# Designing a helical minibinder against a tail assembly chaperone

An exposed asparagine is the landmark of this site on the tail assembly chaperone. It sits in a target helix beside hydrophobic side chains and accessible backbone groups, and both helices of the 78-residue starting minibinder reach it.

Target sequence: MSEKVKVTVGAKAYSFHDQSTGITIARGEERELTLRQLGSKKIQMALNSGHLRMIADKNKVEKYSASDLDKLEKKLTAQFEKGMEVAKIAKAYTLEELTLIAARHEIVAEQNDTPVTLVQALLEEFEEQSK

Starting binder: DEEEDFDSYEEFMRVFRRMYETFMESFQRMIRRMRRRKAEDGGGEITEEEIKRLYRRKKRRFRRNFNILLRLYKRLQQ

Co-folded model of the target and the binder:
């Protein structure tokens, strides 16, 4: 099964071409890209600069929607505020959940990360943000 | 590309890592450019407030892109 996201050219550009994927997008055109295609370096650079723009699809219920991650993050924040030990907090989440929460805060999980190391990194980040 | 060997979590993480790396490279490059320009104009050091304002602007686009990527990933999991 192949799921895709719609992409279009930003307001200041007339076209986009990526040789590595063979993708060309003209002004006013929408193209559907797979997850694998989105991994192209040039496409990511274009998304970062606004040369390309992803178009949100609001029609589907998803397991880990942004609101679901908001709920998990609120739970995590409450546990931090109660002063719970990192190791105990880490048991309440899966590695995948913590990886996704961390990614929202620009913390990239490494191959050797565990739930404990990710919760510790998030604690430090949330303390920094509360200043 | 072999579709039957596709691992959606690993592909999601690969795309996310590239998205994050691209964001950080762009952000650091912009900071260096702003510092150089201020030094040439004799305007002193770039302030923490200028850095925070740039970061907030760039983070908004990054966060939007990440949330859309996350929705794509969730659809793949069914």
């Amino acid at each position: 099964m192949s799921e895709k996201v719609k992409v279009t050219v930003g307001a200041k550009a007339y076209s986009f071409h990526d040789q590595s994927t063979g993708i060309t997008i003209a002004r006013g055109e929408e193209r559907e890209l797979t997850l694998r295609q989105l991994g192209s370096k040039k496409i990511q650079m274009a998304l970062n600069s606004g040369h390309l723009r992803m178009i949100a699809d609001k029609n589907k219920v998803e397991k880990y929607s942004a609101s679901d991650l908001d709920k998990l993050e609120k739970k995590l924040t409450a546990q931090f505020e109660k002063g719970m030990e990192v190791a105990k907090i880490a048991k309440a989440y899966t590695l995948e959940e913590l990886t996704l929460i961390a990614a929202r805060h620009e913390i990239v999980a490494e191959q050797n990360d565990t739930p404990v190391t990710l919760v510790q990194a998030l604690l430090e980040e949330f303390e920094e943000q509360s200043k | 590309d072999e579709e039957e060997d596709f691992d959606s979590y690993e592909e999601f993480m690969r795309v996310f890592r590239r998205m994050y790396e691209t964001f950080m490279e762009s952000f650091q490059r912009m900071i260096r450019r702003m510092r150089r320009r201020k030094a040439e104009d004799g305007g002193g050091e770039i302030t923490e407030e200028e850095i925070k304002r740039l970061y907030r602007r760039k983070k908004r686009r990054f966060r939007r892109n990440f949330n859309i990527l996350l929705r794509l990933y969730k659809r793949l999991q069914q």

All structures and binding outcomes here are computed, and none has been checked by experiment. Each step makes substitutions in the template, meaning the best design so far, and is compared with it.

## Step 1: R14H and T22V

R14H and T22V on the target: a probable wash. In the binder's first helix, His14 gives up the arginine's hydrogen bond to the backbone of target Arg36. Val22, similar in shape to threonine, stays against target Met45 and the landmark Asn48 and adds Gln44. Neither the old hydrogen bond nor the hydroxyl seems essential.

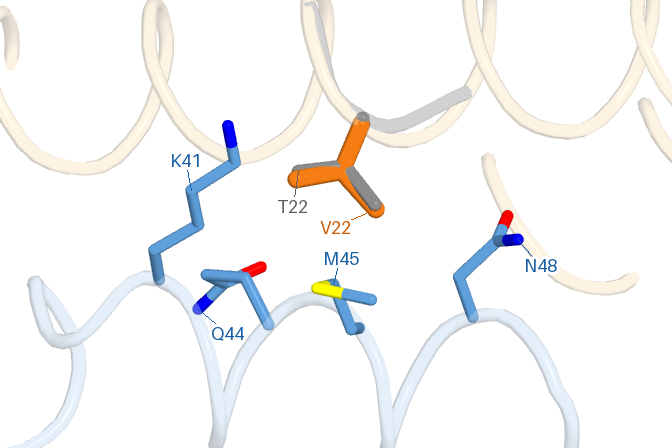
T22V near target Gln44, Met45 and Asn48, with the old side chain gray, the new one orange and target residues blue. These views use one predicted model apiece and draw its polar contacts as dashes; a bond that most other predictions lack is treated as absent in the text.

## Step 2: R17K, K58Q, L72K and R75K

Upon these substitutions, the complex is predicted to form about as readily. The binder repositions, and its Lys17 and Lys75 lose the arginines' contacts, including a salt bridge to target Glu3. However, binder Gln58 hydrogen-bonds to the target's Asn48 backbone, while Lys72 leaves target Leu35 for the Lys4 backbone and a salt bridge with Asp57. Gains may offset losses.

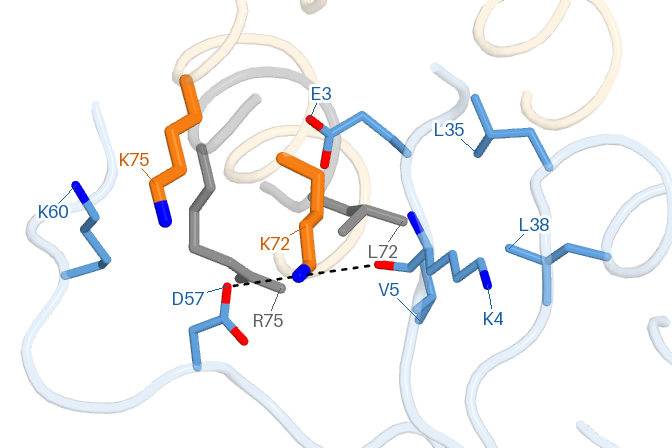
L72K and R75K near target Glu3, Lys4, Leu35 and Asp57.

## Step 3: F16E and I68F

Following F16E and I68F, the target should be bound about as well as by the template. Binder Glu16 loses the phenylalanine's contact with target Ala103. On the second helix, Phe68 keeps target Met54 and Ala56 and adds Ile55, so this nonpolar patch apparently has room for a ring.

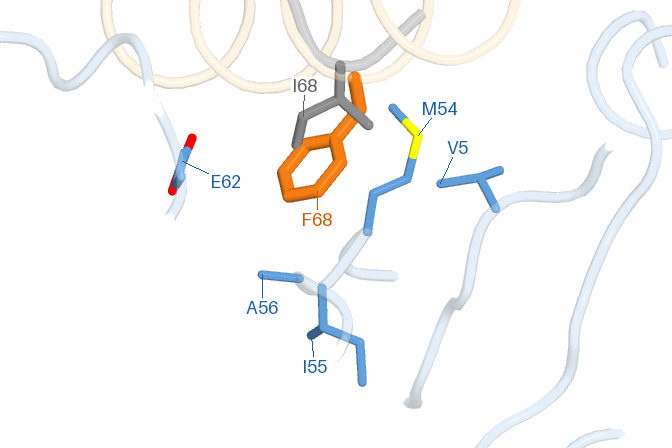
I68F beside target Met54, Ile55 and Ala56, with the old binder overlaid on the new pose.

## Step 4: S8G, Y20I, N65D and R71K

Swap these in and the predicted binder ends up far weaker, with no reliable placement on the target. In the template, binder Asn65 hydrogen-bonds to the backbone of target Leu47, and Tyr20 lies against target Glu106 and Val108. Aspartate cannot donate a side-chain hydrogen bond, and glycine tends to loosen helices. Either could matter, but neither is isolated.

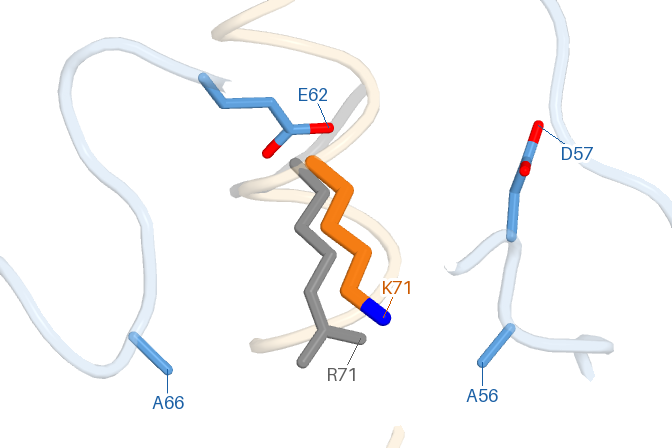
R71K near target Glu62, with the variant overlaid on the earlier pose.

## Step 5: S8Q and F16I

When S8Q and F16I are applied, contact with the target should weaken. Binder Gln8 only grazes target Leu35, as serine did, and Ile16 mostly withdraws from target Ala103. Binder Arg17 and Arg61 also lose hydrogen bonds to the target's Ala109 and Ser49 backbones. Since glutamate at position 16 was tolerated in step 3, losing the ring is an incomplete explanation.

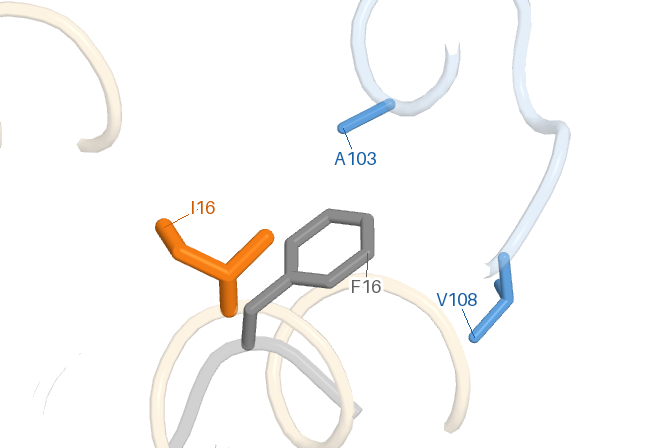
F16I near target Ala103 and Val108.

## Step 6: D1N, T22S, R64L and L76T

D1N, T22S, R64L and L76T on the target: probable severe impairment, with no dependable model of the complex. Leucine cannot reproduce binder Arg64's side-chain hydrogen bond to the target's Met54 backbone. Ser22 has less surface to offer target Met45, and Thr76 less for target Leu35. The blame cannot be divided among them.

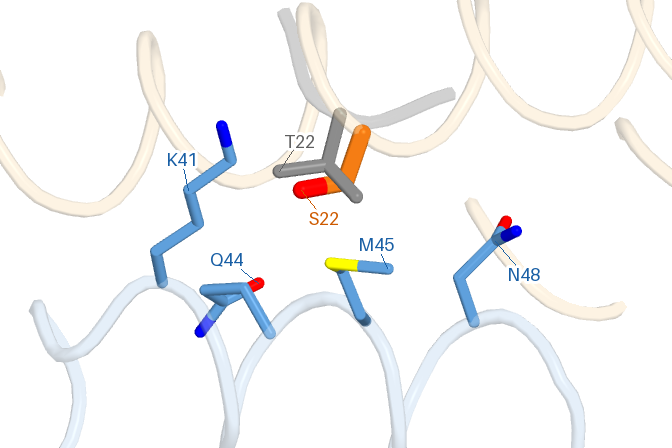
T22S near target Gln44, Met45 and Asn48.

## Step 7: F16Q and L72K

Upon F16Q and L72K, the complex is expected to form far less readily, and no convincing arrangement emerges. Both replace hydrophobic binder side chains, which faced target Ala103 and Leu35 respectively. Yet Lys72 and a polar residue 16 were each tolerated earlier. The combination may be the trouble, though the contacts do not settle it.

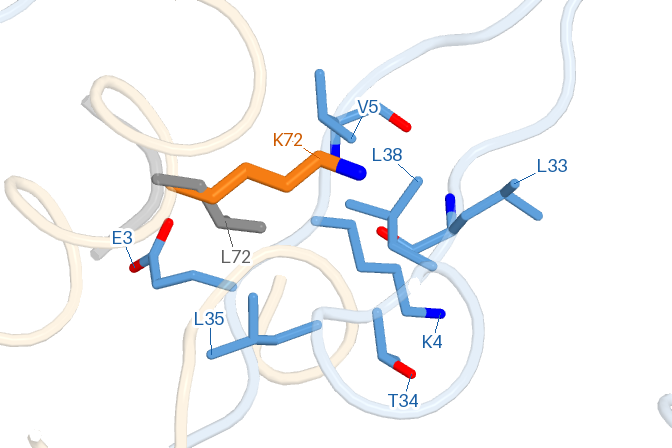
L72K near target Glu3, Lys4 and Leu35, with the variant overlaid on the earlier pose.

## Step 8: E11I, K59L, R64Y and L70Y

Following these substitutions, the target should be bound better, and this design becomes the template. Binder Ile11 trades a salt bridge with target Arg36 for nonpolar contact with it, keeping Leu35. Binder Tyr64 preserves the hydrogen bond to the target's Met54 backbone while removing a positive charge near target Arg53, which plausibly relieves repulsion.

Binder Leu59 has no lasting contact, and Tyr70 abandons target Tyr64, Leu69 and Leu100. The binder settles differently, its Ile68 gaining target Val5 and its Leu69 gaining target Leu35. Credit belongs to the whole set.

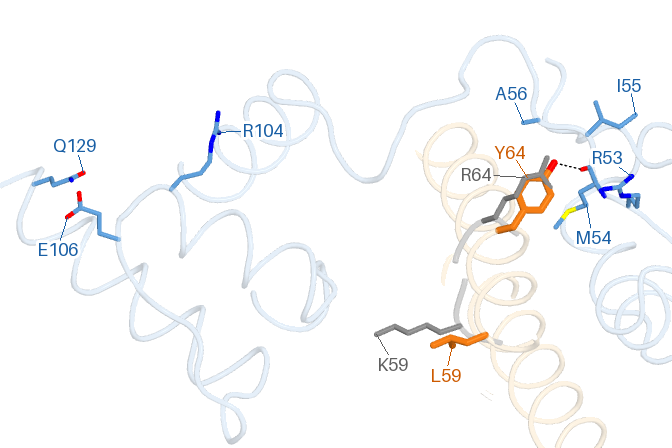
R64Y and K59L, with target Arg53, Met54 and Glu106 among the residues shown.

## Step 9: R18A, E25D, R61Y and R75K

Swap these in and the modelled binder ends up much weaker. Binder Ala18 loses the hydrogen bond to the target's Gly39 backbone, and Tyr61 loses the one to Asn48. Lys75 gives up salt bridges with target Glu3 and Asp57, while Asp25 makes no stable contact. R75K was tolerated in step 2, so the other arginines are likelier suspects.

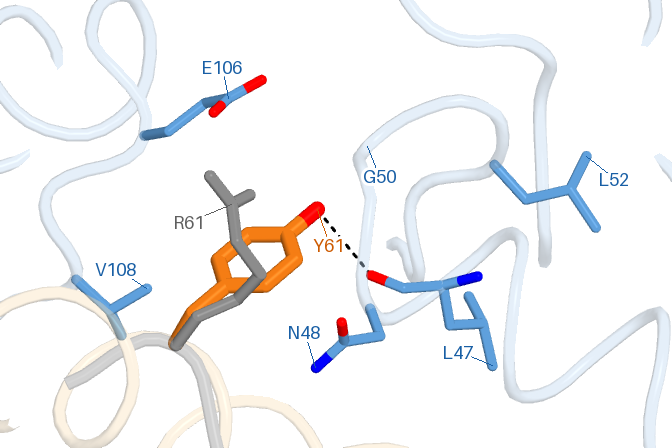
R61Y near target Asn48 and Gly50, with the old binder overlaid on the new pose.

## Step 10: I68L and L76N

When I68L and L76N are applied, contact with the target should strengthen, and both are carried into the template. Binder Leu68 keeps target Met54 and Ala56, while binder Leu72 takes over Val5. Asn76 leaves target Leu35, which binder Tyr73 now meets, and hydrogen-bonds to the backbone of target Met1, Ser2 and Glu3. An amide suits such an exposed chain end and may explain the gain, although Leu68 could contribute.

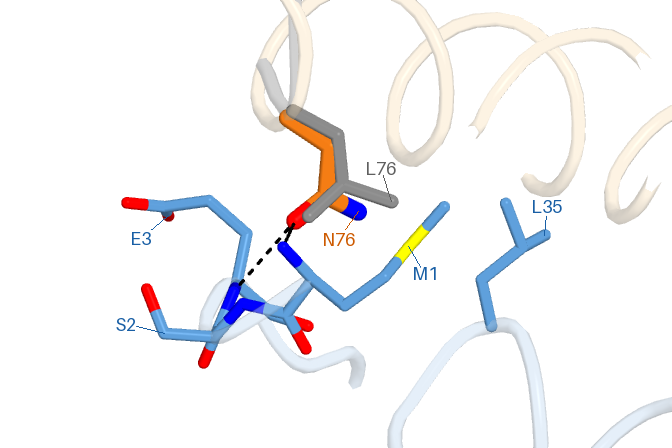
L76N beside target Met1, Ser2 and Glu3, with the old binder overlaid on the new pose.

## Step 11: E2K and E3K

E2K and E3K on the target: probably no real change. Both charge reversals lie in the binder's opening loop, where only Glu3 brushed target Met1. Neither lysine finds a lasting partner, consistent with these positions lying outside the working interface.

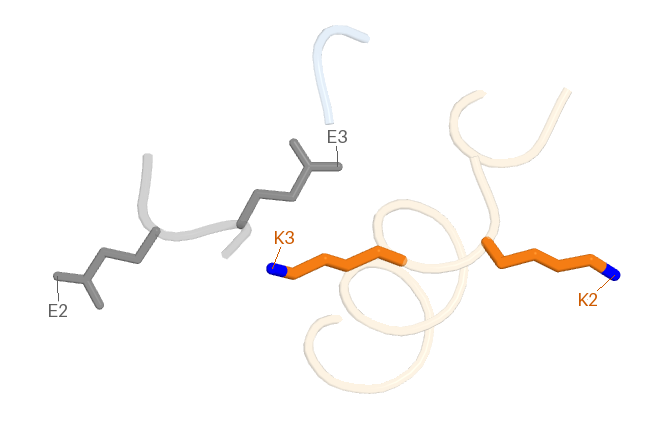
E3K and E2K, with the old binder overlaid on the new pose and no target residue close enough to draw.

## Step 12: F6Y, D7F, R53F and R63Y

Upon these substitutions, the complex is predicted to form much less readily, with no trustworthy docking. Binder positions 6 and 7 had little contact, but Arg53 and Arg63 formed salt bridges with target Glu124 and Glu110. Aromatic rings cannot replace that charge pairing, a plausible but unisolated cause.

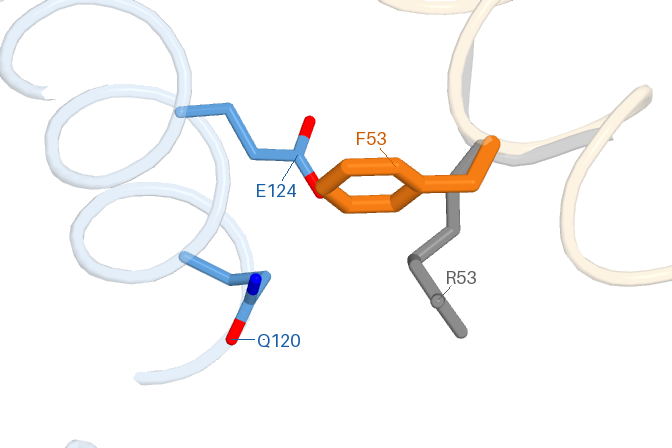
R53F near target Gln120 and Glu124, with the variant overlaid on the earlier pose.

## Step 13: M19S and Y64S

Following M19S and Y64S, the target is expected to be bound far worse. Binder Ser19 replaces methionine's packing against target Gln44 with a hydrogen bond. In the template, binder Tyr64 bonds to the target's Met54 backbone and rests against Glu106 and Val108. Serine, presumably too short, does neither, and the binder shifts.

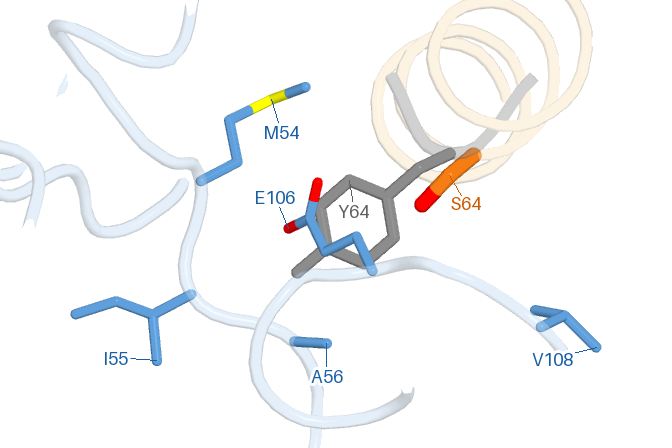
Y64S near target Met54, Glu106 and Val108.

## Step 14: D1S and M19S

Swap in D1S and M19S and the predicted binder ends up weaker. Binder residue 1 has no stable contact either way, which points to Ser19. Its hydrogen bond to target Gln44 apparently cannot repay the loss of methionine's bulk. The drop is smaller than in step 13, suggesting that Y64S did additional harm there.

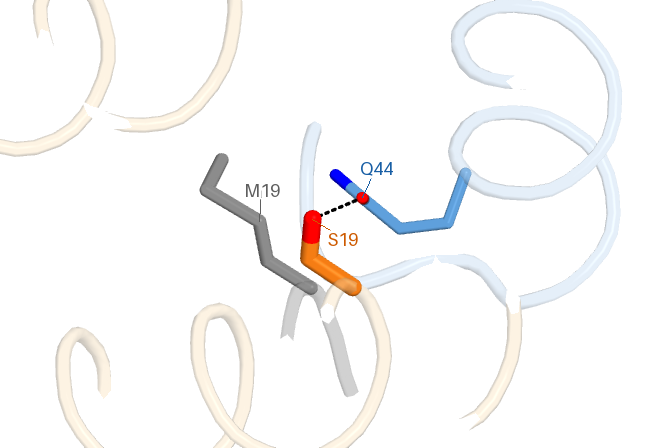
M19S beside target Gln44.

## Step 15: E3K and V15A

When E3K and V15A are applied, contact with the target should persist about unchanged. Binder Lys3 again finds no partner, and Ala15 only skims target Leu38 and Gly39, where valine sat snugly. Binder Phe12 and Leu69 gain contact with target Leu35 and Leu38 respectively, perhaps compensating.

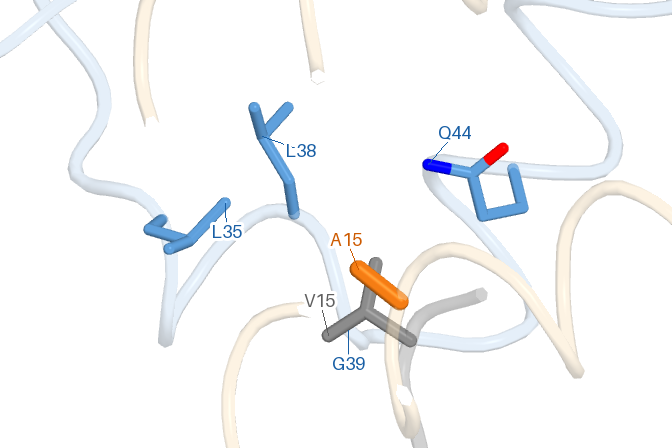
V15A near target Leu35, Leu38, Gly39 and Gln44.

## Step 16: F6Y, F12L, R61E and L72K

F6Y, F12L, R61E and L72K on the target: probable heavy impairment, with no credible bound model. Binder Arg61 now pairs with target Glu106 and Glu125 as well as bonding to Asn48, so glutamate would likely be repelled. Lys72 also puts a charge where leucine met target Val5 and Leu35. The binder's two phenylalanines had little target contact, though they may support its fold.

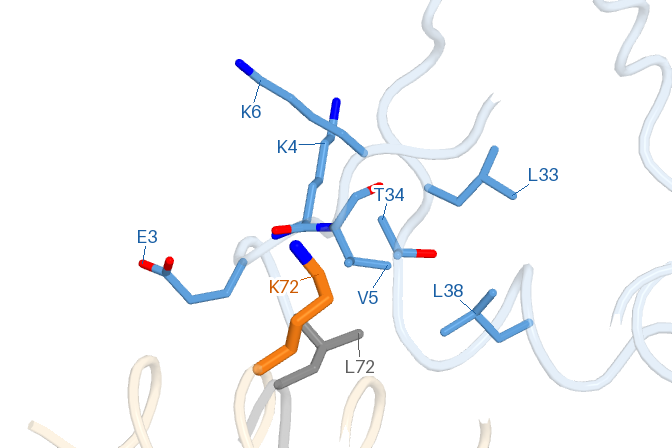
L72K near target Glu3, Lys4 and Val5, with the variant overlaid on the earlier pose.

## Step 17: E3Q, T22V, R61Y and Y64K

Upon these substitutions, the complex should form far less readily. The binder moves, and its Tyr61 lies along target Asn48, Ser49 and Gly50 without the arginine's hydrogen bond or salt bridges. Binder Lys64 holds none of the tyrosine's contacts. Binder positions 3 and 22 tolerated changes before, so suspicion falls on 61 and 64.

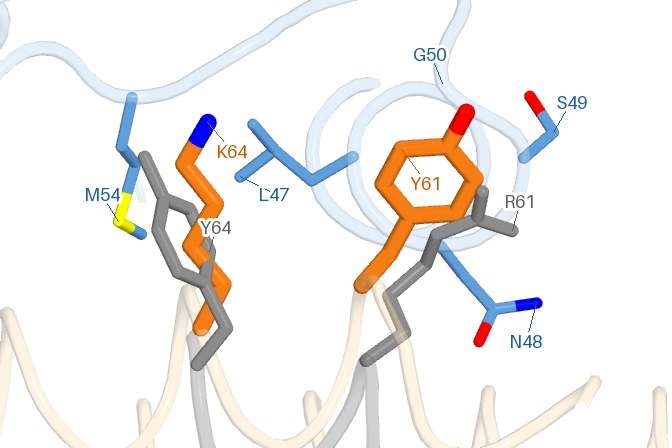
R61Y and Y64K near target Asn48, Gly50 and Met54, with the old binder overlaid on the new pose.

## The resulting design

The best design comes from step 10 and carries E11I, K59L, R64Y, I68L, L70Y and L76N. It is predicted to bind far better than the start, with a confidently modelled interface.

Final binder: DEEEDFDSYEIFMRVFRRMYETFMESFQRMIRRMRRRKAEDGGGEITEEEIKRLYRRKLRRFRYNFNLLYRLYKRNQQ

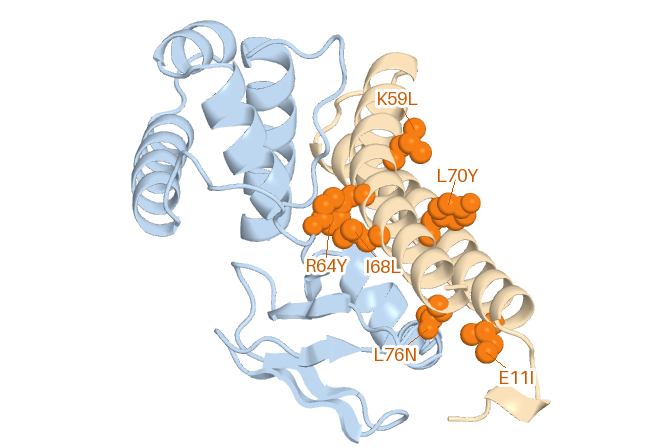
The final complex, with the target pale blue, the binder pale orange and side chains that differ from the start as orange spheres.

## What this target wants

The predictions favor side chains that reach the target's exposed backbone. On the binder, these are Arg18 for target Gly39, Arg61 for Asn48, Tyr64 for Met54, Asn65 for Leu47 and Asn76 for the N-terminus. Arginines at binder positions 53, 57, 60, 61 and 63 complement the acidic target residues Glu106, Glu110, Asp113, Glu124, Glu125 and Glu128.

They also favor nonpolar cover: binder Ile11, Leu69, Leu72 and Tyr73 around target Leu35, Leu68 against Met54 and Ala56, and Met19 against Gln44. Binder positions 2 and 3 tolerate lysine, 15 alanine and 22 valine.

The models argue against serine at binder position 19, serine or lysine at 64, and replacing Arg61 or the other arginines facing the acidic patch. Lysine at 72 looks risky, having been tolerated in only one combination. Most of this evidence comes from grouped substitutions, so each single-position preference remains an inference.